Side-chain changes in a nanobody directed at MutT4

The starting design was a 124-residue nanobody set against the bacterial mutator protein MutT4. Its CDR1 faced a cluster of target glutamates, CDR2 laid aromatic rings on target strands, and CDR3 reached across neighbouring loops and strands. All structures were modelled, and every statement about binding is a prediction from the modelled interface, not a measurement.

Target sequence: MTDITVDLNGYCVNLRVAAIVTRGTEVLLCRPRGHDWWFLPGGRIKTNEDSHAALHRELTEEIGPGFEVIRPTVIVENFFDLDGTRFHELCTIYEVAWNGGELNGNPAEYEEVFAWFPREQLADIVLKPDFLKEPINNPQPGLQLIVNRDN

Starting design: QVQLVESGGGLVQAGGSLRLSCAASGFKFRKYNFGWYRQAPGKQRELVAAIIFDRFKKYGDSVKGRFTISRGNAKNTVYLQMNSLSVEDTAVYYCARGHEAFPFGFAGEEPDYWGQGTQVTVSS

Predicted structure:
């Protein structure tokens, strides 16, 4: 199985998953080492892999067992340009509950910094993409579709 | 621990070719995008080439058509094939990475880790 990224008529087309992992009123974010901006844990979907399976695989690797995948909550259609390359990304975001103790992913392959944030603190951090602050803080009862176009 | 180790630099005559390698370890290689940067004496470090999401390749204007970036995911290695070298290509070449959640090396995202660099010297 191979990560799904395709060149279609000059567009970089990605399929991704991400998780809003919660522990009480806190949400789990991750950050690349050496930076001060945060993002949701997740990754690219592989060929012949549904989004639930991809999310479970990514989270097991990153934070270890002890989570429960609750439901898909947001689908993002994300369109952006970066230095003349056009991106077309579909990201399925799941609500996930953490019921484990300490995070216990594979430390040898683990590079990202993880931290728990009270939801009220999201306004004070740099989250990428920023538009995800709203659905994290105001989850809808059904599946929400967000279309983002950065020009 | 994260490592990016460049190799393949050296002295070459103008018109010649070199292949640089960047061996990566200590992290999930597939979660990252990679680039090659270079710095000539007295100049700022500049992007030479980037490979985004395993397949989208970008090049600086001065190297387009002469250089090719690639990655071998089975070997956790990034390559830079440099053809038709000229004296202006003399520099220290650095391998760098950035997390795939946000593409780097184009318009503002800085790499989060840099290799030590390898010297390329092109003689006339």

Numbering is sequential along each chain, without an antibody scheme. Each variant was made from, and compared with, the best binder so far, called the reference.

1. The first variant combined Phe53Trp and Phe106Arg. In CDR2, Phe53 had rested on target Thr5, Cys12, Asn14, Arg44 and Phe87; in CDR3, Phe106 had touched target Leu82 and Asp83. Predicted binding was essentially unchanged, and the starting design remained the reference. Trp53 kept all those contacts except Arg44, while Arg106 exchanged Asp83 for a salt bridge to target Asp150. Either both changes were tolerated or their effects cancelled.

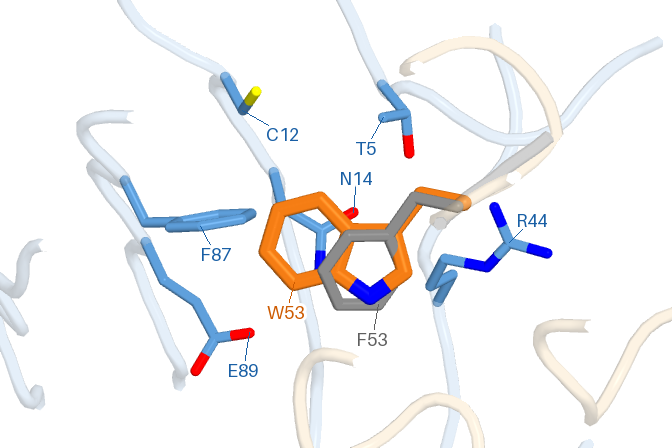
Phe53Trp beside target Thr5, Cys12 and Phe87, with the old side chain gray, the new one orange and target residues blue. Only one of the repeated predictions is pictured each time, with dashes for its possible hydrogen bonds; the discussion ignores those that don't recur across predictions.

2. Phe56Lys and Phe102Gln replaced a CDR2 ring lying on target Asp7, Cys12 and Thr85 and a CDR3 ring lying on target Trp37, Lys128 and Pro129. Computed binding stayed about level, and neither change was kept. Lys56 retained only Thr85, whereas Gln102 still touched Trp37 and hydrogen-bonded to Lys128. New polar contacts may have offset the lost packing.

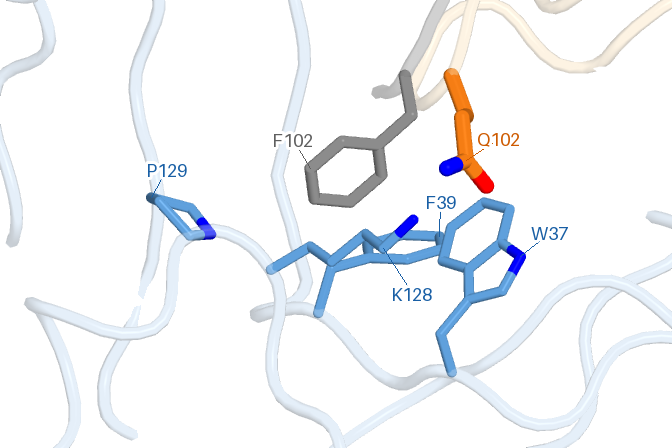
Phe102Gln with target Trp37, Phe39, Lys128 and Pro129.

3. Tyr32Phe removed the hydroxyl from a CDR1 ring that only grazed target Glu111 and Glu112. Predicted binding was improved, and this variant became the reference. Phe32 settled against Glu111, suggesting that the ring fitted there more closely without its hydroxyl.

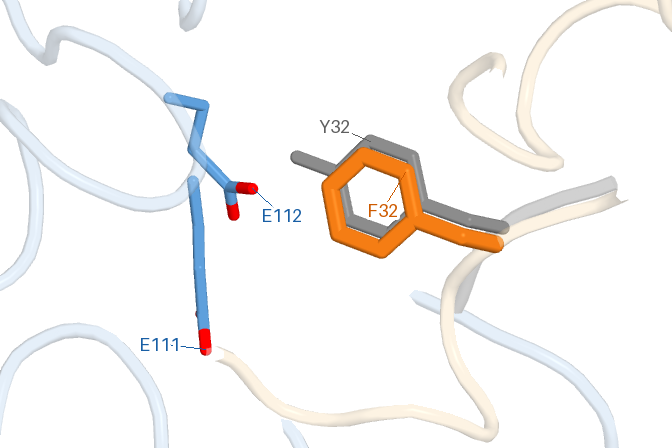
Tyr32Phe beside target Glu111 and Glu112.

4. Glu100Ser removed a CDR3 carboxylate that formed a salt bridge with target Arg44. The variant was far less likely to bind, by the model, and was dropped. It could not be placed reliably on the target. Serine, short and neutral, presumably could not replace the charge pairing.

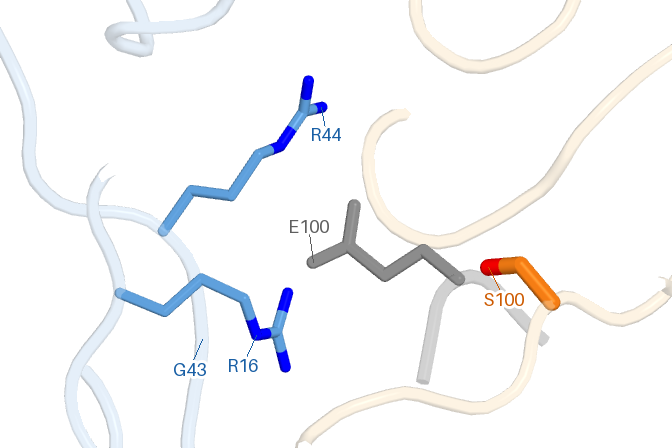
Glu100Ser with target Arg16, Gly43 and Arg44.

5. Phe27Trp was paired with Phe53Leu. In CDR1, Phe27 had only brushed target Tyr110 and Glu111, while Phe53 covered the strand patch around target Cys12. Predicted affinity was lower, so the reference stood. Trp27 gained packing on Tyr110 and a backbone hydrogen bond to Glu111, but Leu53 lost target Cys12 and Asn14. Poorer coverage by leucine was a plausible cause, although the two changes were not separated.

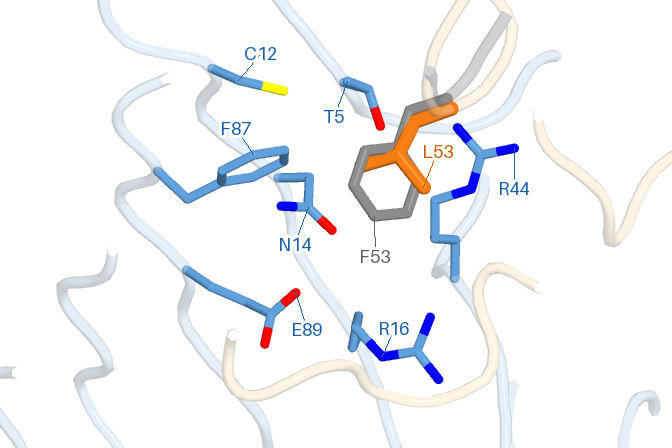
Phe53Leu among target Thr5, Cys12, Asn14, Arg44 and Phe87.

6. Lys28Arg altered a CDR1 residue that hydrogen-bonded to the backbone of target Glu61 and lay against target Glu111. Computed binding went up, and the change joined Phe32 in the reference. Arg28 formed salt bridges with target Glu58, Glu61, Glu62 and Glu111. Its broad guanidinium group probably engaged the clustered carboxylates better than the amino group of lysine could.

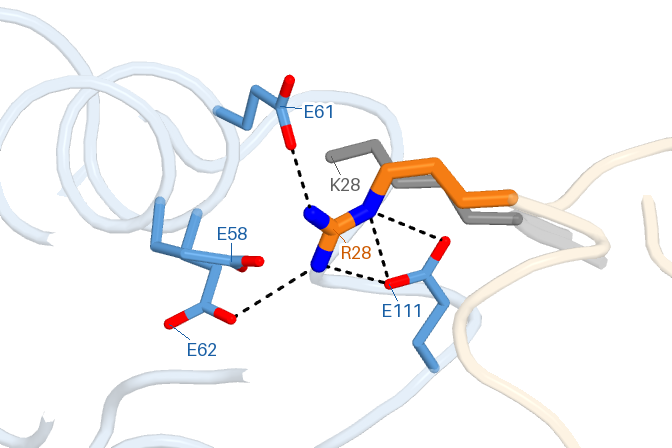
Lys28Arg among target Glu58, Glu61, Glu62 and Glu111.

7. Asp112Ser changed a CDR3 residue in marginal contact with target Arg33, His35 and Glu111. Predicted binding was greatly reduced, and the aspartate was retained. Ser112 remained at the edge of the interface, but the nanobody shifted, and its Arg28 lost packing and a backbone hydrogen bond to Glu111. The aspartate's direct contacts did not explain the loss; it may have helped to position the loops.

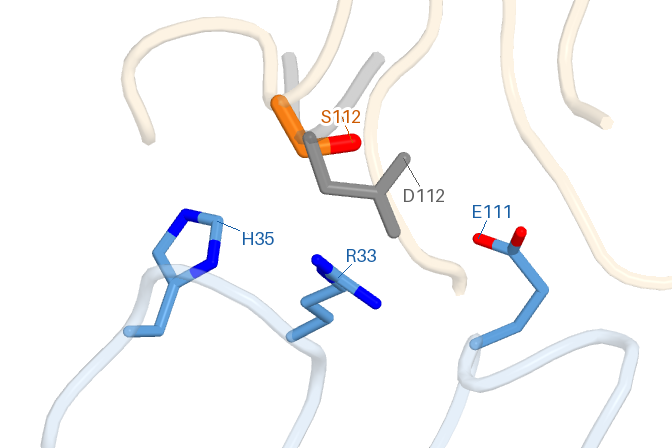
Asp112Ser near target Arg33, His35 and Glu111.

8. Phe53Ala came with Ala107Glu in CDR3. Phe53 had touched target Thr5, Cys12, Arg44 and Phe87, and the backbone of Ala107 had hydrogen-bonded to target Asp83. The variant was a poorer predicted binder and was set aside. Ala53 no longer reached Cys12 or Phe87, while Glu107 kept the hydrogen bond but put a negative charge beside Asp83. Lost packing, repulsion or both could have been responsible.

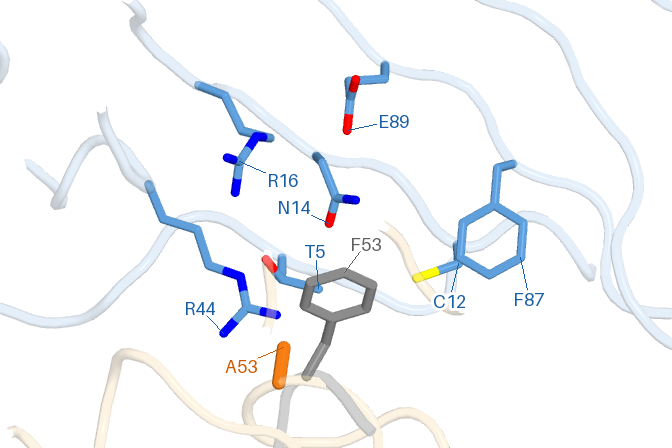
Phe53Ala with target Thr5, Cys12, Arg44 and Phe87.

9. Arg30Val and Arg55Tyr were made together. In CDR1, Arg30 had formed salt bridges with target Asp3, Glu58 and Glu61, despite lying near target Lys46 and Arg57. In CDR2, Arg55 had touched target Thr5 and hydrogen-bonded to its backbone. Computed binding went down sharply, and both changes were discarded. No dependable binding arrangement emerged. Loss of the Arg30 salt bridges was a reasonable explanation, but Tyr55 may have contributed.

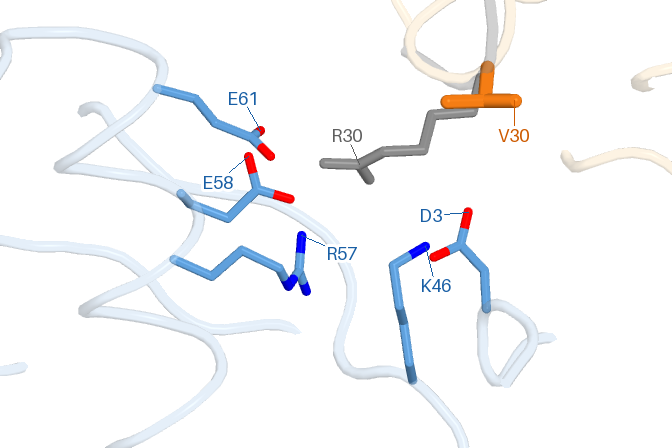
Arg30Val among target Asp3, Lys46, Arg57, Glu58 and Glu61.

10. Arg28Leu put a hydrocarbon side chain in place of the arginine bridging target Glu58, Glu61, Glu62 and Glu111. Predicted affinity was much lower, and Arg28 stayed. The model found no convincing placement for the nanobody, probably because leucine offered the acidic cluster neither charge nor side-chain hydrogen bonds.

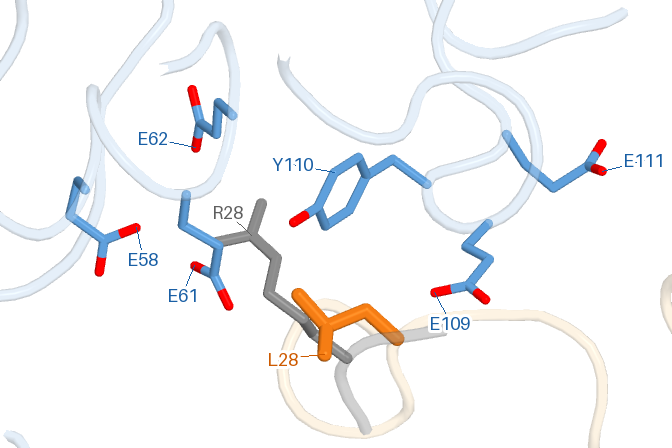
Arg28Leu with target Glu58, Glu61, Glu62 and Glu111.

11. Phe32Tyr restored the hydroxyl to the ring resting on target Glu111. The variant was a far poorer predicted binder and was not kept. Tyr32 made only glancing contact, and Glu111 also lost its packing with binder Phe27 and its hydrogen bond to the backbone of binder Arg28. The hydroxyl thus appeared to disturb the fit of neighbouring CDR1 residues.

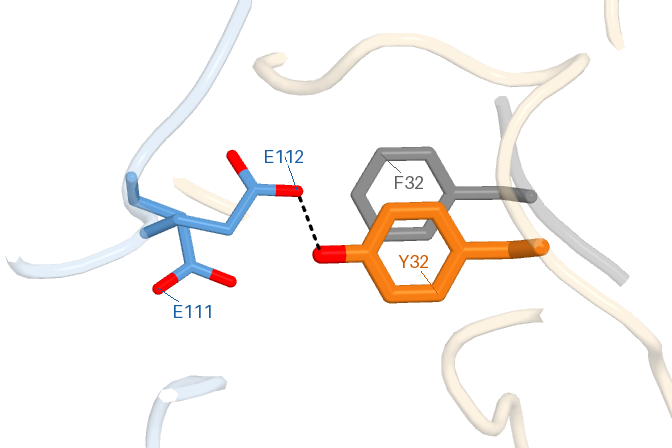
Phe32Tyr beside target Glu111 and Glu112.

12. Phe27Leu replaced the other CDR1 ring lying against target Glu111. Predicted binding was strongly reduced, leaving the reference in place. Leu27 scarcely reached the glutamate. Although contacts were gained elsewhere, a branched side chain seemed a poor substitute for the flat ring.

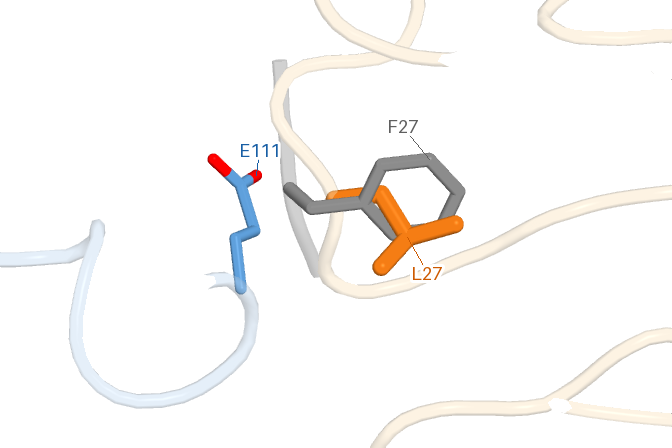
Phe27Leu next to target Glu111.

13. Arg55Val was combined with Phe102Ala. Arg55 had contacted target Thr5, and Phe102 had lain among target Pro32, Trp37, Phe39 and Lys128. Predicted affinity was higher, and both changes entered the reference. Val55 lost the hydrogen bond to the Thr5 backbone but touched target Thr5 and Val6, while Ala102 sat against target His35 and Trp37. Binder Glu100 also regained a salt bridge to target Arg16. Smaller side chains may have let the loops seat better, though neither change could be credited alone.

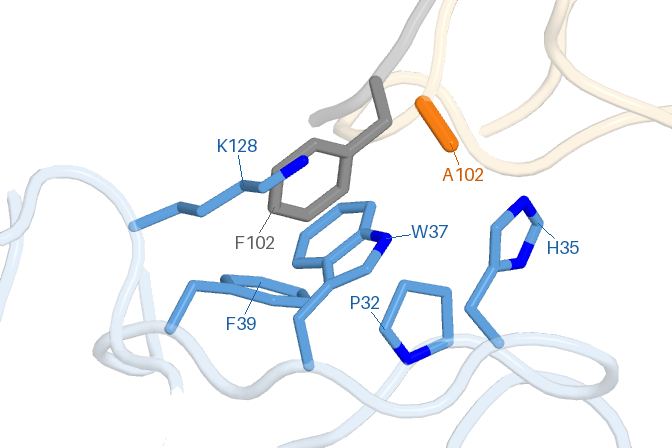
Phe102Ala among target Pro32, His35, Trp37, Phe39 and Lys128.

14. Arg28Lys and Phe53Tyr altered the arginine in the target's glutamate cluster and the ring on target Thr5, Cys12, Arg44 and Phe87. Computed binding went down, and the pair was rejected. Tyr53 kept the same partners, whereas Lys28 lost the salt bridges and instead contacted target Glu109 and Tyr110. This pointed to position 28 as the likelier cause.

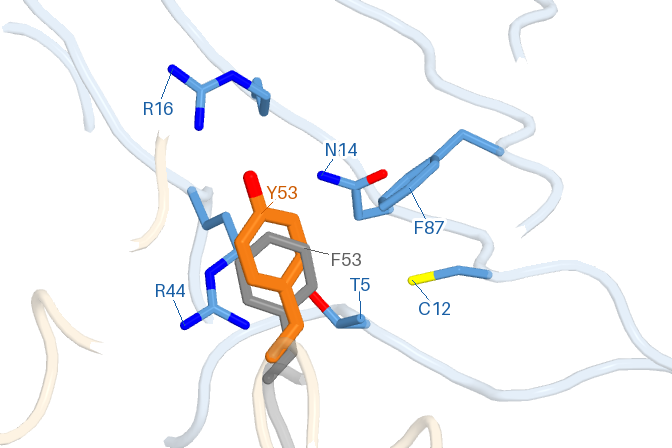
Phe53Tyr, made alongside Arg28Lys, with target Thr5, Cys12, Arg44 and Phe87.

15. Phe53Tyr was then made alone, on the same strand patch. Predicted binding was about the same, and Phe53 was retained. Tyrosine reproduced the phenylalanine's contacts, suggesting that this site, unlike position 32, had room for a hydroxyl.

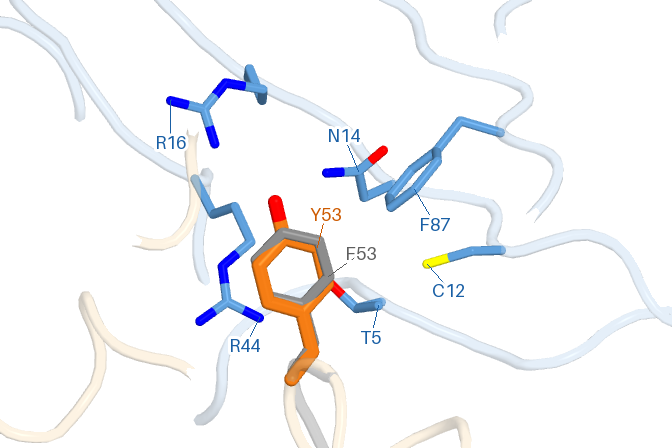
Phe53Tyr beside target Thr5, Cys12, Arg44 and Phe87.

16. Arg28Lys alone replaced the arginine paired with target Glu58, Glu61, Glu62 and Glu111. The variant was less likely to bind, by the model, and was not adopted. Lys28 again lay by target Glu109 and Tyr110 without salt bridges. Positive charge alone was apparently insufficient, and this change could account for the preceding result.

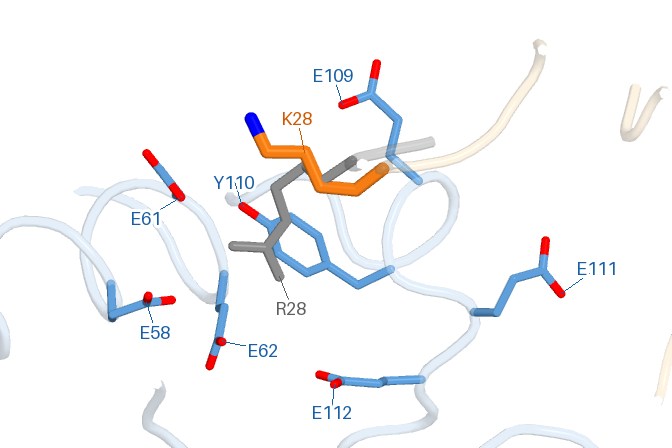
Arg28Lys with target Glu58, Glu61, Glu62, Glu109, Tyr110 and Glu111.

The best design was variant 13, carrying Lys28Arg, Tyr32Phe, Arg55Val and Phe102Ala. It was a far better predicted binder than the starting design, although confidence in its modelled interface was moderate.

Final design: QVQLVESGGGLVQAGGSLRLSCAASGFRFRKFNFGWYRQAPGKQRELVAAIIFDVFKKYGDSVKGRFTISRGNAKNTVYLQMNSLSVEDTAVYYCARGHEAAPFGFAGEEPDYWGQGTQVTVSS

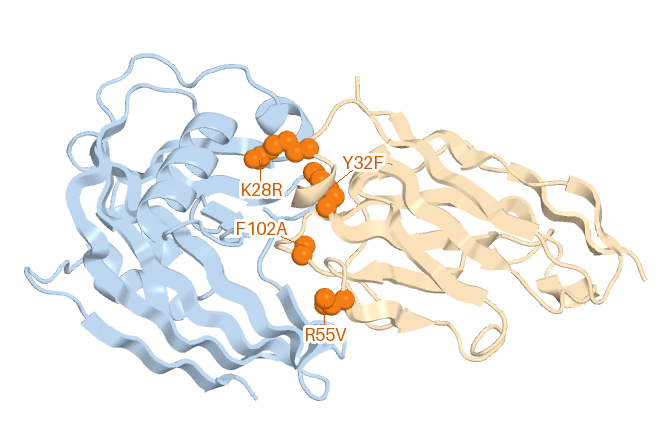
The final complex, with the target pale blue, the binder pale orange and side chains that differ from the start as orange spheres.

Against MutT4, the predictions favor a positively charged CDR1 facing the target's glutamates, with arginine at 28 preferred to lysine and strongly preferred to leucine. Binder Arg30 and Lys31 add salt bridges there, though neither was tested alone. Phenylalanines at 27 and 32 are favored against target Glu111, as are binder Glu100 opposite target Arg16 and Arg44 and binder Asp112 at the periphery. Position 53 appears to suit an aromatic ring, while the smaller Val55 and Ala102 are favored as a pair. The changes most clearly to avoid are removing the charge at 28, 100 or 112, placing leucine at 27, and restoring the hydroxyl at 32.